Target, DNA-3-methyladenine glycosylase from Actinomycetes: MTDVFLTERFYARPVLEVARDLLGCVIAHSGVAVRLTEVEAYDGEHDPGSHAFRGRTPRTEAMYGPPGGLYVYFAYGMHFCANLVCRPEGQAAGVLLRAGEVVAGETVAVDRRMVRKKPSLGPDRQAIEIRPRDLACGPARLTTCLAIGRAENGLLTTSEGSAVKGLFPIDGVGRAAIMRQ

Starting design, a 92-residue minibinder: GEVARSFTFQAGSIRREAALDADGQLVSLKAADEDEPMEITRNEAGHYVFSNDELANASASLTYDEEEEIFVNRGFRNGELEQDFVYLAEEV

Structure prediction before any mutation:
Amino acid sequence: MTDVFLTERFYARPVLEVARDLLGCVIAHSGVAVRLTEVEAYDGEHDPGSHAFRGRTPRTEAMYGPPGGLYVYFAYGMHFCANLVCRPEGQAAGVLLRAGEVVAGETVAVDRRMVRKKPSLGPDRQAIEIRPRDLACGPARLTTCLAIGRAENGLLTTSEGSAVKGLFPIDGVGRAAIMRQ
Amino acid sequence: GEVARSFTFQAGSIRREAALDADGQLVSLKAADEDEPMEITRNEAGHYVFSNDELANASASLTYDEEEEIFVNRGFRNGELEQDFVYLAEEV
Repeated sequence: MTDVFLTERFYARPVLEVARDLLGCVIAHSGVAVRLTEVEAYDGEHDPGSHAFRGRTPRTEAMYGPPGGLYVYFAYGMHFCANLVCRPEGQAAGVLLRAGEVVAGETVAVDRRMVRKKPSLGPDRQAIEIRPRDLACGPARLTTCLAIGRAENGLLTTSEGSAVKGLFPIDGVGRAAIMRQ
Repeated sequence: GEVARSFTFQAGSIRREAALDADGQLVSLKAADEDEPMEITRNEAGHYVFSNDELANASASLTYDEEEEIFVNRGFRNGELEQDFVYLAEEV
């Protein structure tokens, strides 16, 4: 059986290589799948932009875990950002999931992103419409579509039974089959 | 500032309560899944910095649009706009 999932071996590499190879790959969770279009690599405690720049703390513990684990943090007063942990050789290296295209579960993703209709405008009016290409265009938009938050921090993504999964690029038929699994 | 207007809105699955002063500045922001309102300060650009934000150099400009009856939450990182969200708001 051909394995379509990204395993620990995929992530156990230098972070820049993982970041490049993640472009076009798919992240799936809770009925939604997002093809990654933008990512950002953070290379360990030596990177001033990394949460690990000040070293290992309870807050950053997930960054030091196995390759393919999730590091999830709270941002912008209301939202979460997600990173995939890479190369764990004493460095907290990871790839921030910055943006993607929803490729399965669009109705669910829209519901998660949509503001409520304005009651004063009546039942036939829509208050705000989000273009499909804008659904997951941003790190917090992406996690909102995928329903990734604090509960997913520290989870592994590297097996068929994982709640959050990474997948190699696949065609539309393959995407539908994966979402059902 | 003193609270002049209060609103509720939905951010994802979480109901939020926002209070603004007379100048439209955010005074408090509370989520049902947290014990306390967030502590809010401002950076040099006038953007809000929330005490429970975990993203380095992150800030937000949360403004109320009277005509559309929405909040716009613009998220910045390192001074650059990363993304925004729109929330339908109900004034209390």

The site centred on target residues Y73 to H79, a strand-and-loop stretch rich in aromatic side chains. The binder's D53–L55 loop lay along it, and the binder's F9, R16 and Y87 were among those meeting target M78. Nearby, binder residues E82 to L88 ran past the target's R98, R113 and R141. All structures and binding outcomes here were computed, and none was measured in an assay. Each step was built on the incumbent, the best design up to that point.

Step 1. Due to D53->L, the predicted interaction was undermined. The aspartate had rested against target A75 and Y76 and hydrogen-bonded to the backbone of target Y76 and G77. A leucine side chain cannot make such bonds, which may be why the variant could not be placed reliably. D53 stayed.

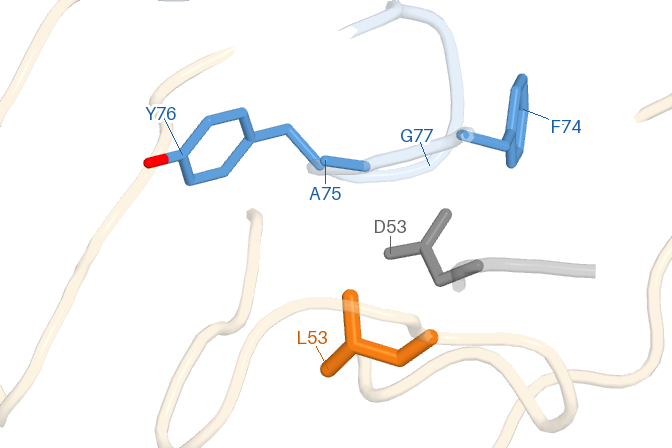
D53->L near target F74, A75, Y76 and G77, with the old side chain gray, the new one orange and target residues blue. Only one of the repeated predictions is pictured each time, with dashes for its possible hydrogen bonds; the discussion ignores those that don't recur across predictions.

Step 2. On this prediction, G75->L made binding much stronger. The glycine, in a binder strand, had hardly reached target Y76, whereas leucine lay against it. Covering that tyrosine with a hydrophobic side chain probably outweighed the contacts lost between binder L29 and L62 and target M78, and between binder R77 and target Y42. This became the incumbent.

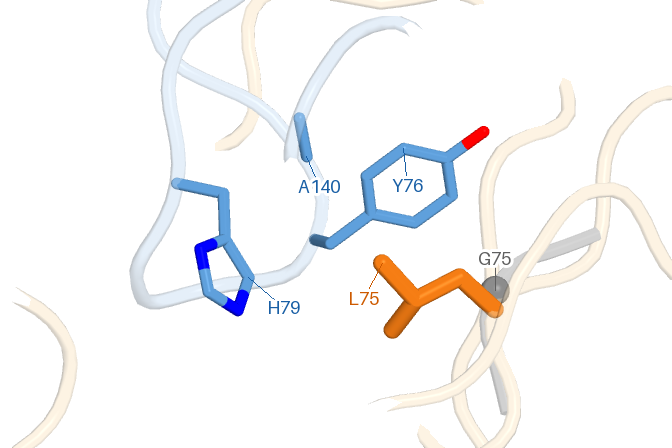
G75->L with target Y76, H79 and A140.

Step 3. For F85->W, the computation gave weaker binding. Tryptophan kept the phenylalanine's contacts with target H79, R113, A140 and R141 and added T144, but binder E82 lost a hydrogen bond to target Y76. The larger ring may have shifted its strand. F85 was retained.

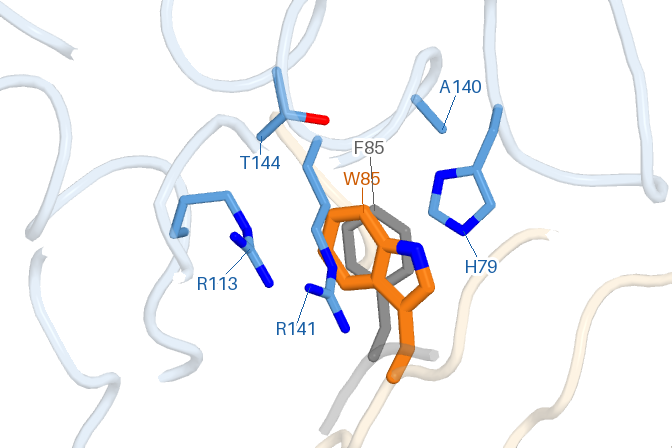
F85->W among target H79, R113, A140, R141 and T144.

Step 4. The R77->K/L88->A mutant was expected to bind more avidly than the incumbent. Lysine hydrogen-bonded to target Y42, which the arginine had by then only grazed, while alanine largely gave up the leucine's contacts with target V115 and R116. Binder M38 also came against target F74, and binder E82 lost its bond to target Y76. Neither substitution could be credited alone, and both were carried forward.

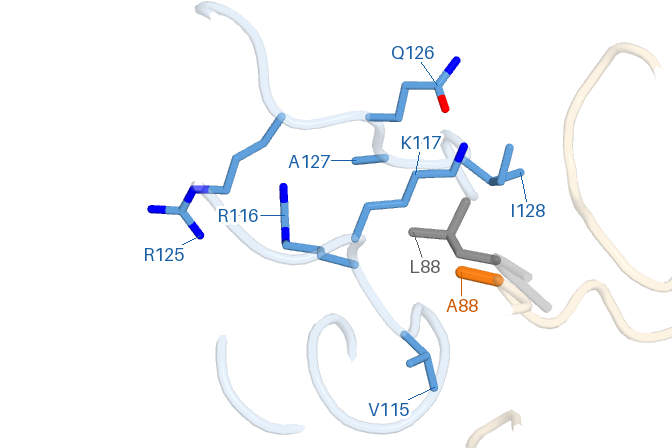
L88->A near target V115, R116, K117 and I128.

Step 5. With R16->S/L55->V, modelled binding worsened. Serine was too short to keep the arginine's contact with target M78 or the hydrogen bond to its backbone. Valine still met target Y73, A75 and Y76, but its neighbours D53 and E54 lost bonds to the backbone of target G77 and F74. Either substitution could have been responsible, and both were dropped.

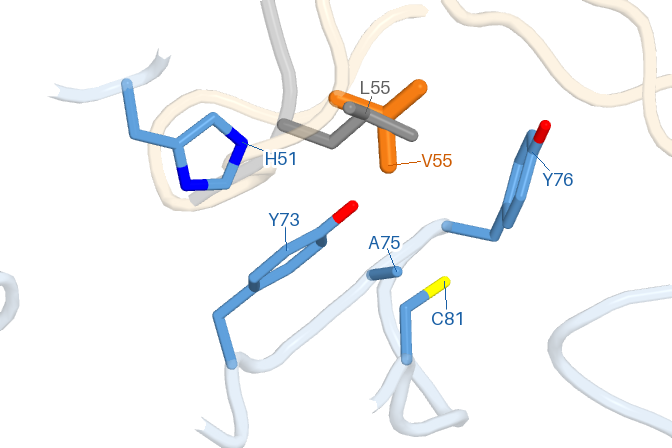
L55->V with target H51, Y73, A75 and Y76.

Step 6. L75->I undermined the predicted interaction. In the incumbent, the leucine now touched both Y76 and H79 of the target, whereas isoleucine reached only Y76. The two are equal in size and similarly hydrophobic, so the position of the branch appeared to matter. L75 stayed.

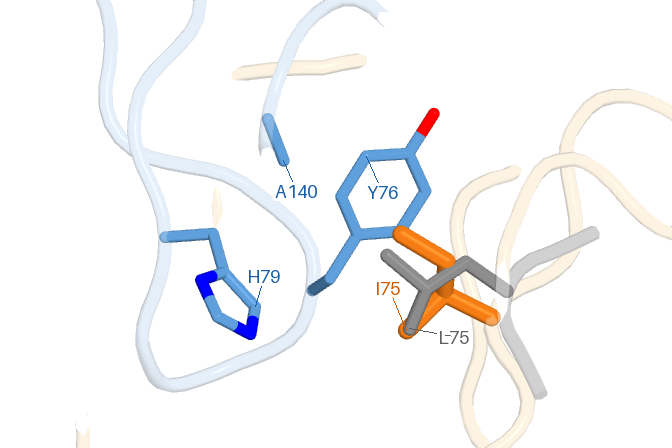
L75->I beside target Y76, H79 and A140.

Step 7. F76->M/E82->I was predicted to make binding weaker. Binder position 76 only brushed target Y76 with either side chain. At position 82, isoleucine traded a salt bridge with target R98 for contact with target Y76, and binder N73 replaced Y87 as the partner of target H79. The lost charge pair was a plausible cause, though it was not isolated. The pair was discarded.

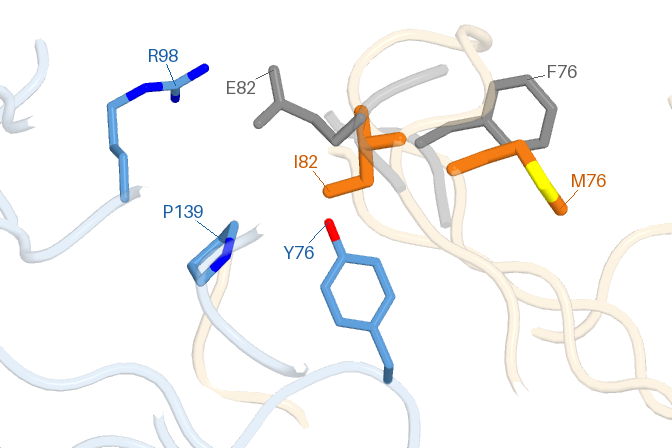
F76->M/E82->I with target Y76, R98 and P139.

Step 8. Computed for G12->Q/Q83->L was weaker binding. The new glutamine hydrogen-bonded to target H79 and T144, where glycine had contributed little. Leucine still lay against target G138 and A140 but lacked Q83's bonds to the backbone of target A140 and R141, and binder R16 lost its bond to the target M78 backbone. The new bonds seemingly did not make up for the old ones, and neither substitution was kept.

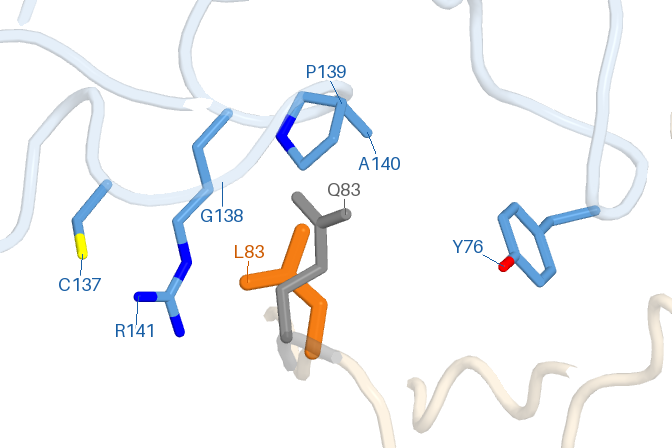
Q83->L near target Y76, G138, A140 and R141.

Step 9. The L55->N mutant was expected to bind less avidly than the incumbent. Asparagine stayed against target Y73 and hydrogen-bonded to Y76, giving up the leucine's nonpolar contacts with A75 and Y76. Binder D53 again lost its contact with target Y76 and its bond to the G77 backbone, suggesting a disturbed loop. L55 remained.

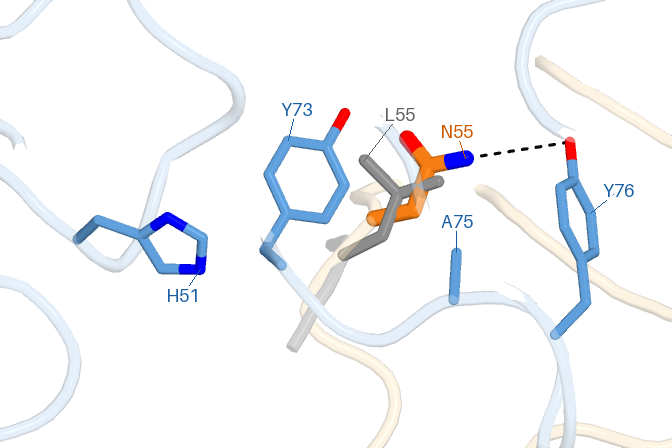
L55->N with target H51, Y73, A75 and Y76.

Step 10. Under E68->V/L75->F, modelled binding worsened sharply. Valine met target L121, whereas the glutamate had only skimmed target K117. Phenylalanine touched target Y76 and H79, as leucine had, and the binder gained contacts with target M78 and F80. The contacts did not explain the drop; the ring may have fitted poorly, but the valine could not be excluded. Both were rejected.

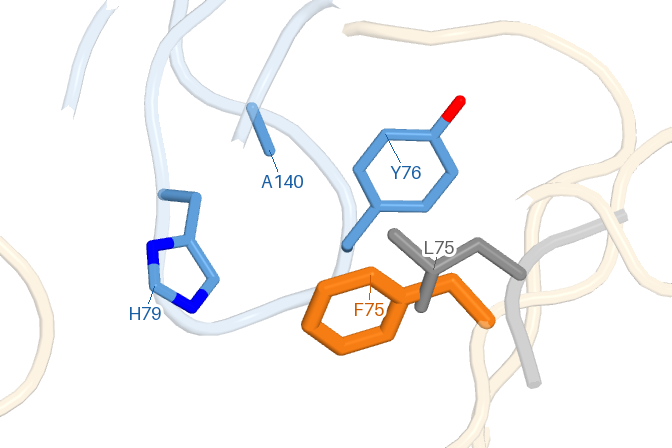
L75->F beside target Y76, H79 and A140.

Step 11. L55->A left the predicted interaction essentially undisturbed. Alanine touched target Y73 but no longer A75 or Y76, and binder N73 took over the bond to target H79 from Y87. The leucine's bulk thus seemed dispensable. Unlike the valine and asparagine variants, this one preserved D53's contacts, which may have mattered more. The incumbent was unchanged.

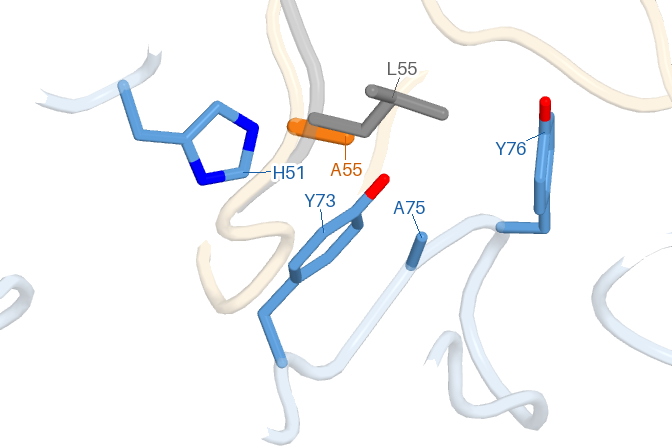
L55->A with target H51, Y73, A75 and Y76.

Step 12. On this prediction, V86->D made binding stronger. Aspartate all but gave up the valine's contact with target I128. Binder N73 again replaced Y87 at target H79, but that exchange had also accompanied weaker and unchanged predictions. A negative charge might suit this arginine- and lysine-rich region, although no new salt bridge appeared and the contacts left the gain unexplained. This became the incumbent.

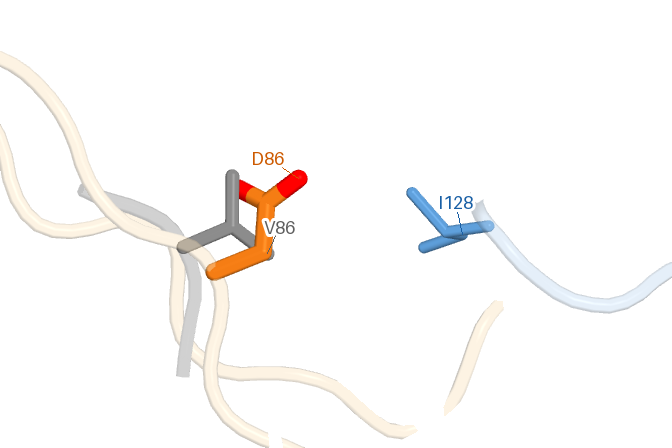
V86->D next to target I128.

Step 13. For S59->F, the computation gave far weaker binding. The serine, in a binder strand, had sat just at the edge of target Y76. With phenylalanine no dependable binding arrangement emerged, perhaps because there was no room for a ring beside that target loop. S59 stayed.

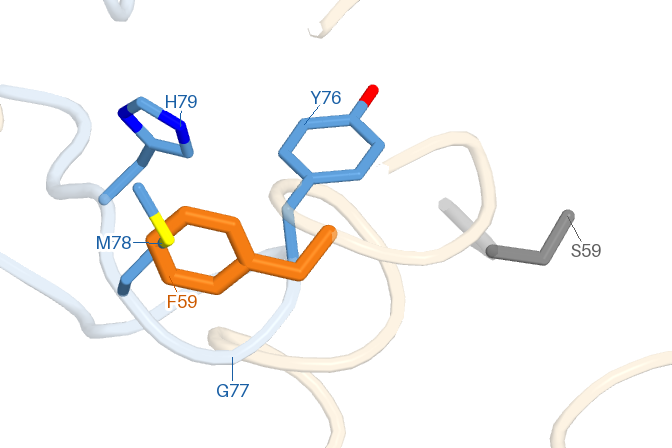
S59->F, overlaid on the earlier design's pose, with target Y76, G77, M78 and H79.

Step 14. The E67->Y mutant was expected to bind about as well as the incumbent. The glutamate had made only glancing contact with target R125, and tyrosine found no consistent partner. This loop position seemed peripheral, and the substitution was not adopted.

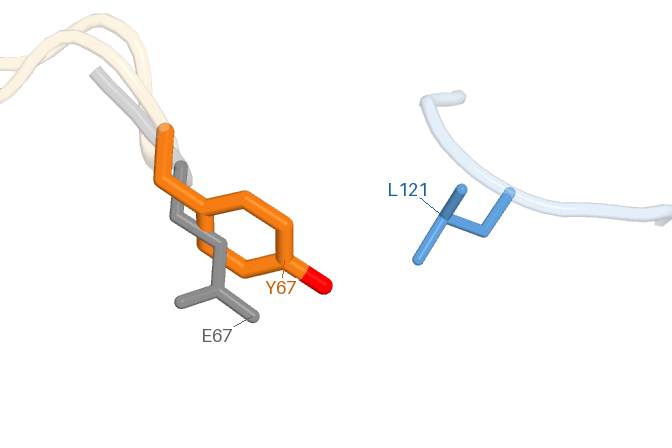
E67->Y with target L121.

Step 15. With D53->T, modelled binding worsened greatly. Threonine kept a hydrogen bond to the backbone of target Y76, but lost the one to G77 and the close contact with A75 and Y76. Binder E54 also lost a bond to the target F74 backbone. Together with the leucine result, this suggested that aspartate's shape and carboxylate anchored the loop in a way polarity alone could not. D53 stayed.

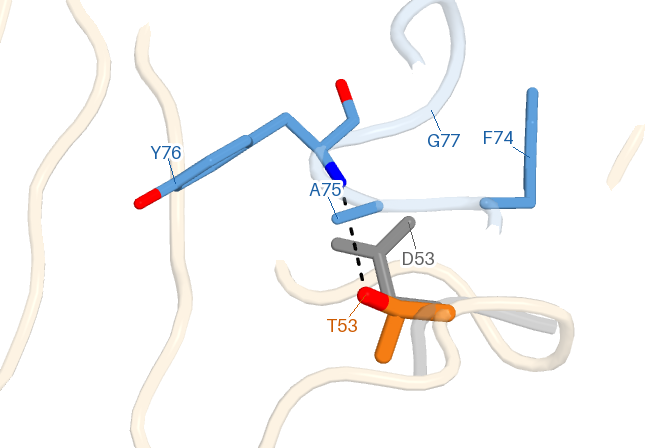
D53->T near target F74, A75, Y76 and G77.

Step 16. Due to L75->G, the predicted interaction was undermined. Restoring the original glycine removed the contact with target H79 and nearly all contact with target Y76, supporting the inference that leucine usefully filled this space. L75 was retained.

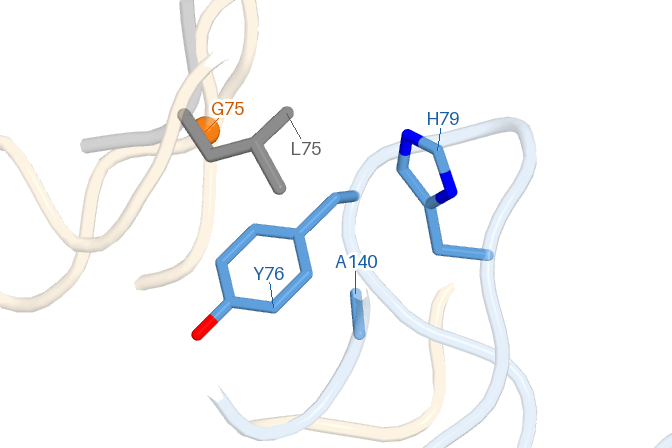
L75->G beside target Y76, H79 and A140.

Step 17. L75->A/F76->Y was predicted to make binding weaker. Alanine still touched target Y76 but fell short of H79, and the binder's new tyrosine had as little contact as the phenylalanine before it. The shortened side chain at 75 was the likelier cause, though not tested alone. Neither was kept.

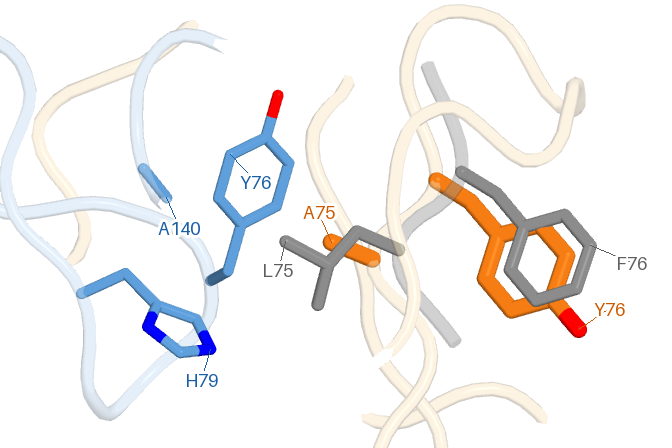
L75->A/F76->Y with target Y76, H79 and A140.

The best design came from step 12 and carried G75->L/R77->K/V86->D/L88->A. Its interface was modelled with confidence, and it was predicted to bind far better than the start.

Final design: GEVARSFTFQAGSIRREAALDADGQLVSLKAADEDEPMEITRNEAGHYVFSNDELANASASLTYDEEEEIFVNRLFKNGELEQDFDYAAEEV

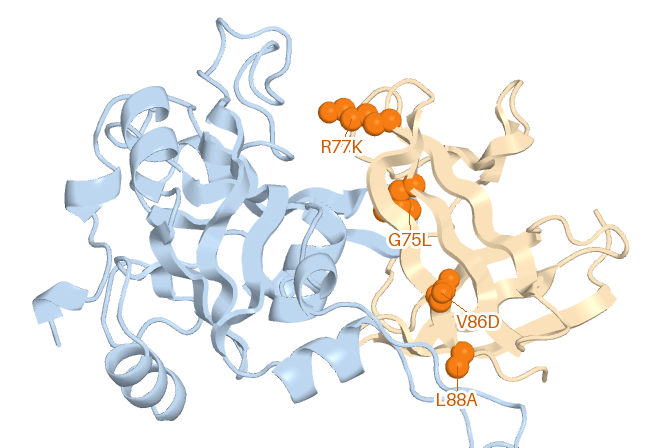
The final complex, with the target pale blue, the binder pale orange and side chains that differ from the start as orange spheres.

For this target, the predictions favored a binder that hydrogen-bonds to exposed backbone and fits closely around Y76. On the binder, that meant aspartate at 53 for the target's Y76–G77 backbone, and leucine at 75 against target Y76 and H79. Every variant with a smaller, differently branched or aromatic side chain at 75 fared worse, though some carried a second substitution. Binder F85 suited the space among target H79, R113, A140 and R141 better than tryptophan did.

The favored designs also kept binder R16 and Q83 bonded to target backbone and E82 paired with target R98, although these were changed only in pairs. Binder E54 and D84, never varied, formed salt bridges with target R150 and R141. Aspartate at 86 and the K77/A88 pair were preferred for less certain reasons, while alanine at 55 and tyrosine at 67 were tolerated. The predictions argued against a bulky ring at 59, asparagine at 55, and substitutions that loosened D53's hold on the target loop.